The target was a KTSC domain-containing protein from Streptomyces: MALSVSSDREWIIRNAKGRKFVYESAAEAFGELHEYGEGAVVLTREVYRGMFRTKPVTDWQEVAPPTATPEVEG

The starting binder was a nanobody: QVQLQESGGGLVQPGGSLRLSCAASGSFRTILIWGWYRQDPGKGRELVALIGNDGSMRYAGSVKGRFTISRDNAKNTVYLEMSSLKPEDTAVYYCNAKVAYVETYAWQFWGQGTQVTVSS

This is the structural model for those sequences.
Amino acid sequence: MALSVSSDREWIIRNAKGRKFVYESAAEAFGELHEYGEGAVVLTREVYRGMFRTKPVTDWQEVAPPTATPEVEG
Amino acid sequence: QVQLQESGGGLVQPGGSLRLSCAASGSFRTILIWGWYRQDPGKGRELVALIGNDGSMRYAGSVKGRFTISRDNAKNTVYLEMSSLKPEDTAVYYCNAKVAYVETYAWQFWGQGTQVTVSS
């Protein structure tokens, strides 16, 4: 497909002091979010990953928390 | 850039004790948070303990009073002292480090894991 452009996605937890902790997925970040205290949020952005440098494509966007109750699908 | 190596696992009877160690090597500026996690086969990793570079410590409820996390910054090593071990503590234990190379970002690194088996 000629339009396909490889892009990647970063997930972070940003704590109340503004430090950004990098995660490999939203699920991983949400699994640890409570350990960062009040004011911590999960953020995501699209990036381009080069061989030696990663460049943002979008600004940081807040990830909506998982649905209030995880459901087991039968 | 960072390698973490756990040691100290093994087979122990219920009520016994073990001390896990994890040493960091490679290129890094600061380890901000050390963590110990454990994983049963077929399940996700469970957080066991954290220690920050401000000395703050957090423990899972199931290990409070029995496990103690500590760090030795001169050796770039974190420890988990485990006492009063129970069969449900059986798992592969992984160390984790959240590492800064620059002021505003930290990345995580994982060890390869060490097996702890509590059985009689």

The site combined a target strand carrying R19, K20, F21 and V22 with an acidic helix carrying E32 and E35. The binder's CDR3 paired with that strand backbone to backbone, its CDR1 covered F21, and its CDR2 and framework met the helix. Positions are numbered sequentially along each chain, not by an antibody scheme. None of these binders was made or assayed, so all structures and outcomes are computed predictions.

The first design changed G to R at position 52, N to D at position 53 and E to D at position 103. Against the starting sequence, it was predicted to be a better binder. In CDR2, G52 had made no lasting contact, whereas R52 hydrogen-bonded to the backbone of target E35, bringing positive charge to the acidic helix. D53 stayed unengaged, and D103 preserved a backbone hydrogen bond to target R19. R52 was the likeliest contributor, though it was not tested alone. This design became the parent sequence.

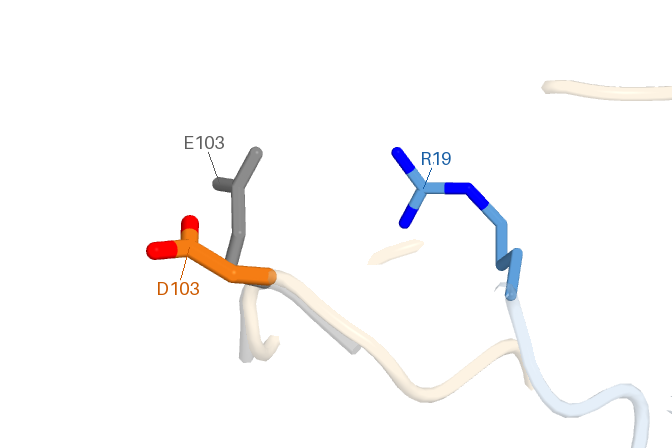
E to D at position 103 near target R19, with the old side chain gray, the new one orange and target residues blue. Dashes in these pictures mark polar contacts in a single prediction; the text follows the consensus of the predictions, so the two can differ.

When L to N at position 32, L to F at position 50 and T to I at position 104 were introduced, the modelled complex was far weaker. No reliable pose emerged, so only the old contacts offered clues. The binder's L32 had rested on target R19 and F21, L50 on E35, and T104 had paired with the backbone of K20. Lost hydrophobic contact or added bulk could have been responsible.

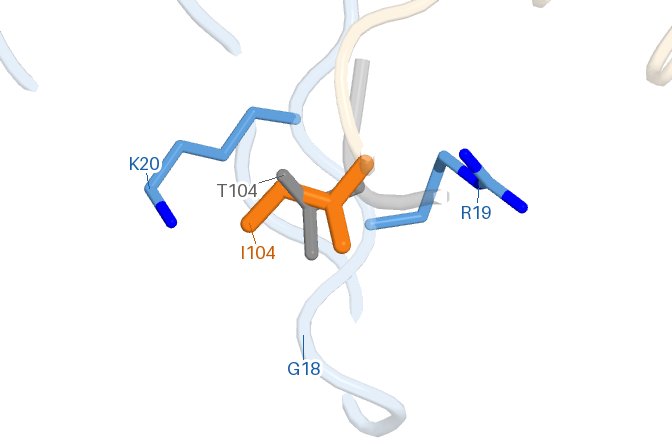
T to I at position 104, with target G18, R19 and K20.

With R to G at position 29, L to I at position 32 and R to Y at position 58 applied, predicted binding was reduced. G29 removed a positive charge close to target R19, which should have been favorable. However, I32 reached only target F21, and Y58 lay against target E35 without arginine's salt bridge to it or hydrogen bond to H34. These losses may have outweighed the relief.

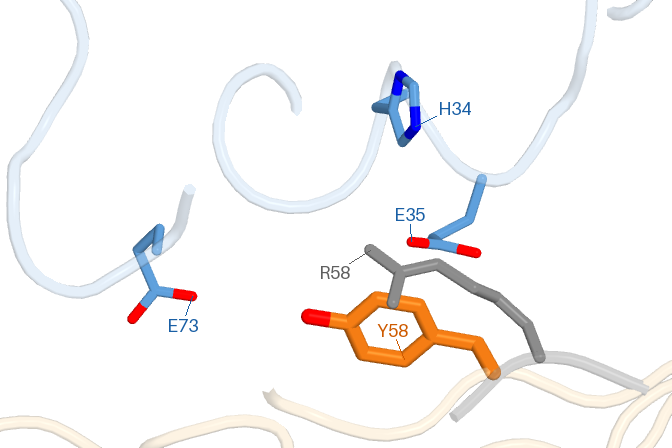
R to Y at position 58, with target H34, E35 and E73.

The computed verdict on A to N at position 100 and D to Y at position 103 was reduced binding. Both new CDR3 residues merely grazed target R19. That was nothing new at position 100, but position 103 gave up a backbone hydrogen bond and a negative charge suited to the basic strand, plausibly explaining the decline.

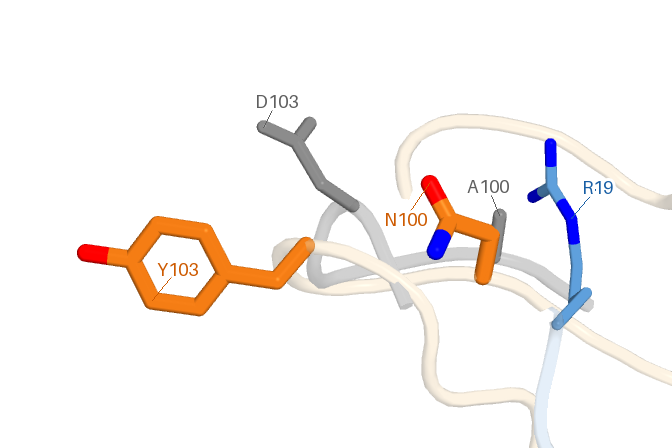
D to Y at position 103 and A to N at position 100, with target R19.

Against the parent sequence, I to L at position 33, D to G at position 103 and A to R at position 106 were predicted to leave a much poorer binder. The complex could not be modelled with confidence. The binder's I33 had touched target F21 and Y36, while A106 had nestled against F21 and paired with the backbone of K20 and V22. A long, charged arginine might have disrupted that pairing, although the other mutations could not be excluded.

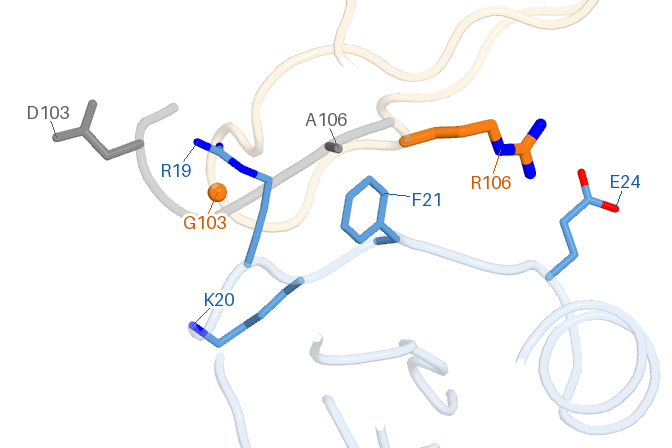
A to R at position 106 and D to G at position 103, overlaid on the parent's pose, with target R19, K20, F21 and E24.

When R to K at position 58 and W to Y at position 107 were introduced, the modelled complex was about as tight as before. K58 kept the salt bridge to target E35, though not the hydrogen bond to H34, and Y107 covered target V22 as tryptophan had. Conserving the charge and the aromatic ring apparently sufficed. The parent sequence was retained.

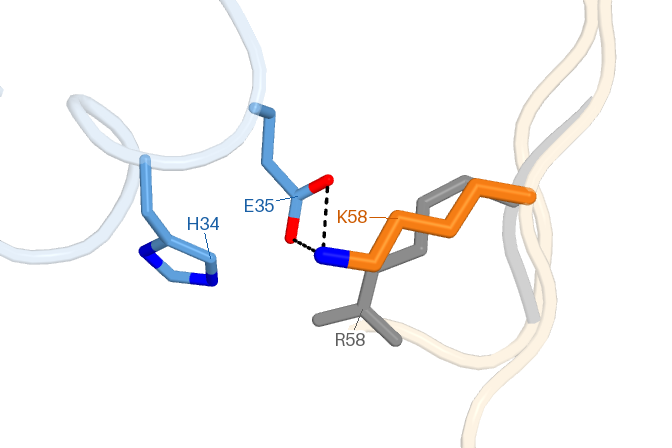
R to K at position 58, with target H34 and E35.

With L to K at position 32, D to T at position 103 and A to D at position 106 applied, binding was expected to fall sharply. No dependable pose was found. Two hydrophobic binder residues touching target F21 had become charged, and burying charge is costly. K32 might also have repelled target R19.

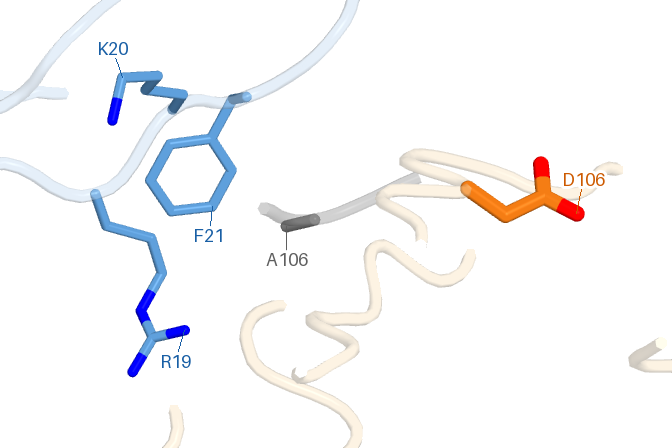
A to D at position 106, overlaid on the parent's pose, with target R19, K20 and F21.

The predicted verdict on L to F at position 50, T to I at position 104 and Y to N at position 105 was greatly reduced binding. The binder's placement was uncertain. Its Y105 had lain against target K20 and V22 and hydrogen-bonded to R45, a reach that asparagine could hardly match. Yet F50 and I104 had also appeared together in an earlier unfavorable design, so the lost ring was only one candidate cause.

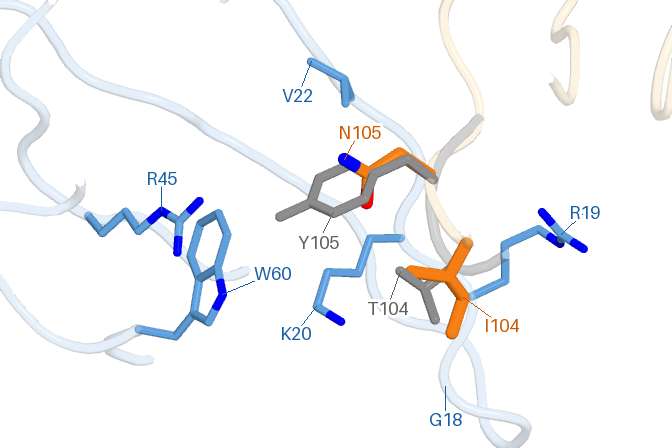
Y to N at position 105 and T to I at position 104, with target G18, R19, K20, V22, R45 and W60.

Against the parent sequence, A to L at position 100 and T to G at position 104 were predicted to give a better binder. Where alanine had only brushed target R19, L100 settled against it, as leucine can along an arginine's hydrocarbon stem. G104 lost the backbone hydrogen bond to target K20, but neighboring Y105 gained contact with target I12. Glycine's flexibility may have let CDR3 seat itself better. Both mutations entered the parent sequence.

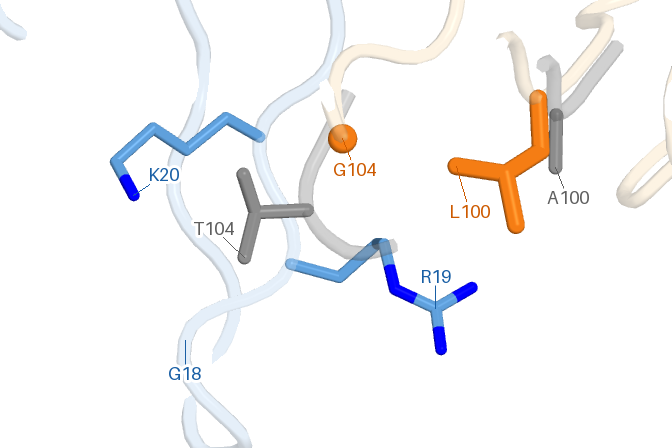
T to G at position 104 and A to L at position 100, with target G18, R19 and K20.

When L to Q at position 32 and G to A at position 104 were introduced, the predicted complex was much weaker. Q32 still touched target F21 and now hydrogen-bonded to R19, while A104 skimmed target R19 and K20 just as glycine had. The contacts did not explain so large a drop.

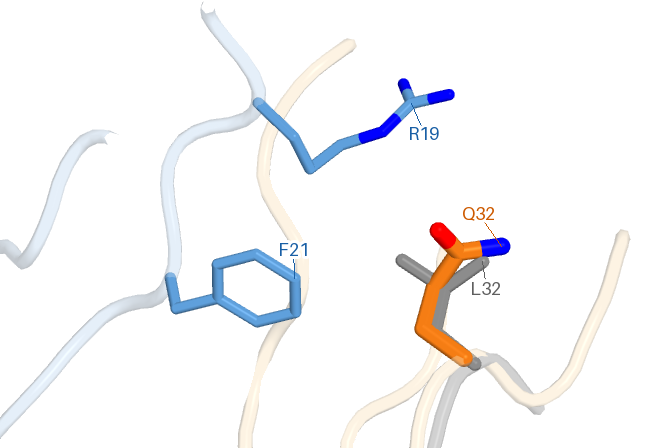
L to Q at position 32, with target R19 and F21.

With L to M at position 32, A to P at position 106 and Q to V at position 108 applied, modelled binding was severely reduced. No pose could be trusted. Proline lacks an amide hydrogen, so P106 probably broke the pairing with the target strand. Valine also could not replace the side-chain hydrogen bond from binder Q108 to the backbone of target V22.

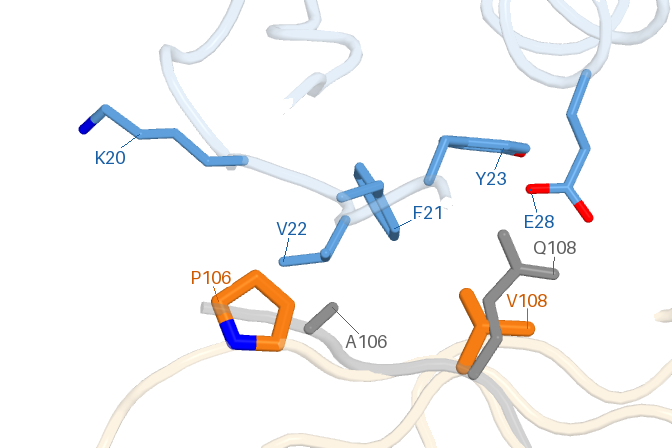
A to P at position 106 and Q to V at position 108, overlaid on the parent's pose, with target K20, F21, V22, Y23 and E28.

The computed verdict on L to Q at position 32 and A to V at position 106 was essentially unchanged binding. Q32 touched only target F21, but V106 preserved the strand pairing and reached both F21 and R19. Since Q32 was tolerated here, A104 may have caused the earlier drop, unless V106 was compensating for glutamine. Neither mutation was kept.

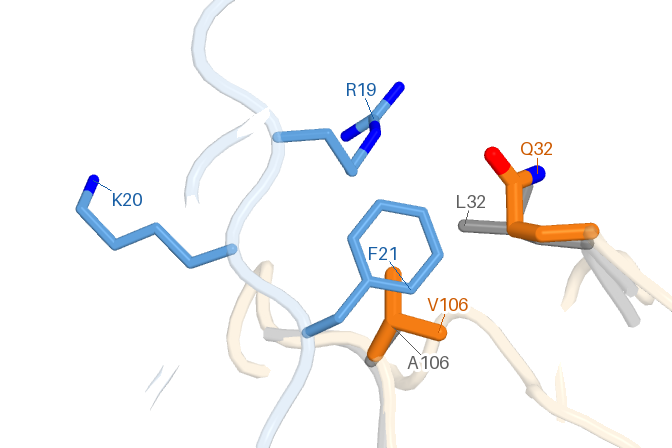
A to V at position 106 and L to Q at position 32, with target R19, K20 and F21.

Against the parent sequence, L to F at position 32, L to K at position 100 and Q to S at position 108 were predicted to produce a far poorer binder. The model gave no credible arrangement. K100 would have put positive charge beside target R19, and S108 was probably too short to reproduce glutamine's contacts with target V22 and Y23.

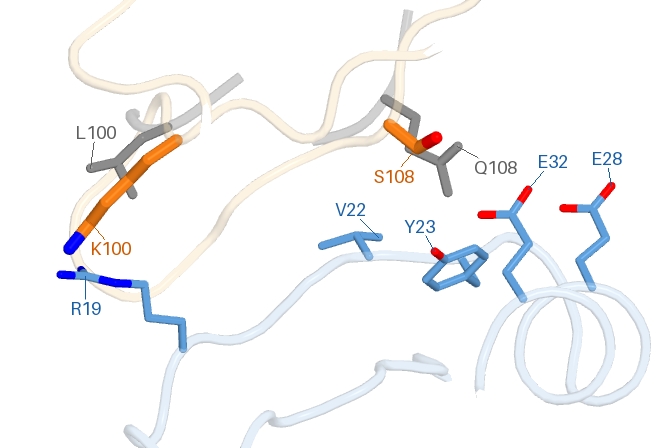
Q to S at position 108 and L to K at position 100, with target R19, V22, Y23, E28 and E32.

When R to L at position 29, R to S at position 58 and W to Y at position 107 were introduced, the modelled complex was tighter. S58 hydrogen-bonded to target E35, and binder R52 took over the salt bridge to that glutamate, suggesting that a second arginine there was unnecessary. L29 made no stable contact but removed a positive charge that had earlier sat near target R19, and Y107 still covered target V22. All three mutations passed into the parent sequence.

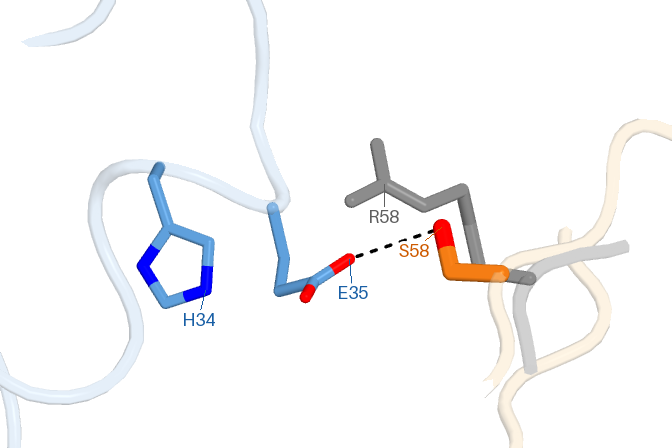
R to S at position 58, with target H34 and E35.

With L to F at position 32, D to I at position 53 and G to I at position 104 applied, predicted binding was greatly reduced. F32 retained leucine's contacts with target R19 and F21. The binder's D53, however, had by now formed a salt bridge with R19, which I53 could not make. I104 added little contact and may have constrained CDR3.

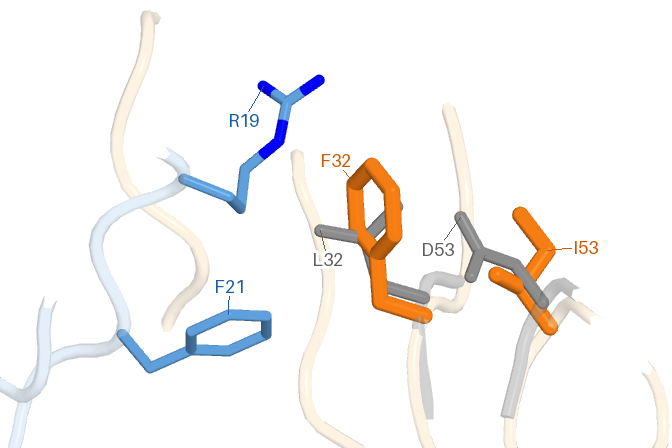
L to F at position 32 and D to I at position 53, with target R19 and F21.

The predicted verdict on R to T at position 52 and Q to F at position 108 was reduced binding. T52 lost both the salt bridge and the backbone hydrogen bond to target E35. F108 still lay against target Y23 but could not hydrogen-bond to V22. The binder's Y37 also shifted from target E32 to E35, and S58 let go of E35, so the damage seemed to spread along the helix.

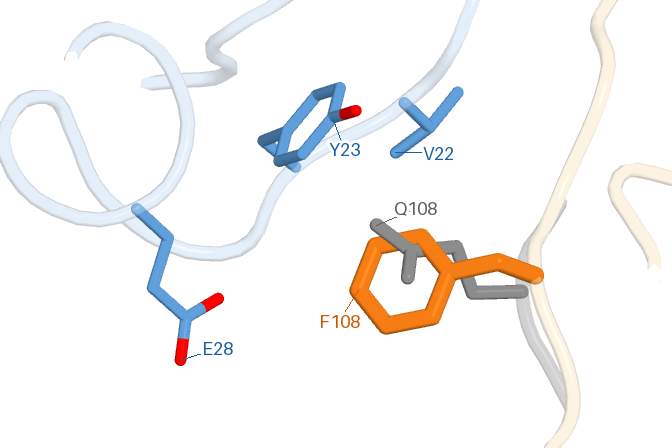
Q to F at position 108, with target V22, Y23 and E28.

The best design overall carried L29, R52, D53, S58, L100, D103, G104 and Y107. It had a confidently modelled interface and was predicted to bind far better than the starting nanobody.

Its sequence was: QVQLQESGGGLVQPGGSLRLSCAASGSFLTILIWGWYRQDPGKGRELVALIRDDGSMSYAGSVKGRFTISRDNAKNTVYLEMSSLKPEDTAVYYCNAKVLYVDGYAYQFWGQGTQVTVSS

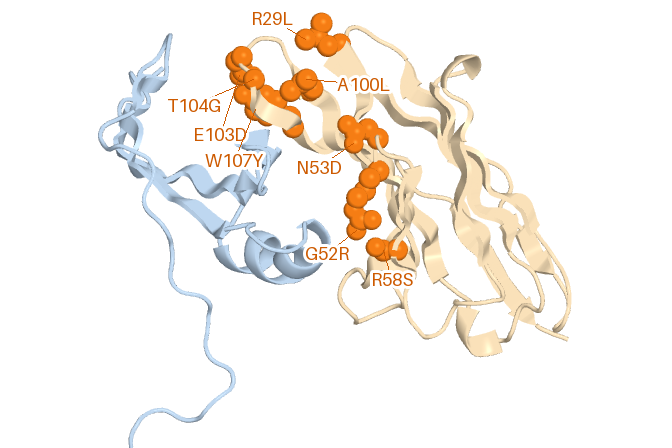
The final complex, with the target pale blue, the binder pale orange and side chains that differ from the start as orange spheres.

Along the target strand, the predictions favored a small hydrophobic residue at binder position 106, either alanine or valine, whose backbone could pair with target K20 and V22. Around it, they favored flexible G104, Y105 against target I12, K20, V22 and W60, an aromatic residue at 107 over V22, and Q108 to hydrogen-bond to V22's backbone. Target F21 was best covered by the binder's hydrophobic L32 and I33, while target R19 suited acidic D53 and, less certainly, L100.

At the helix, the predictions favored positive charges and hydrogen-bond donors: binder K98 and Y37 for target E32, and R52 and S58 for target E35, with L47 and L50 alongside. They disfavored designs with added positive charge near target R19, charge or proline at binder position 106, isoleucine or alanine at 104, or lost polar contacts at 52, 53 and 108. Because mutations always came in groups, each single-position preference remained an inference.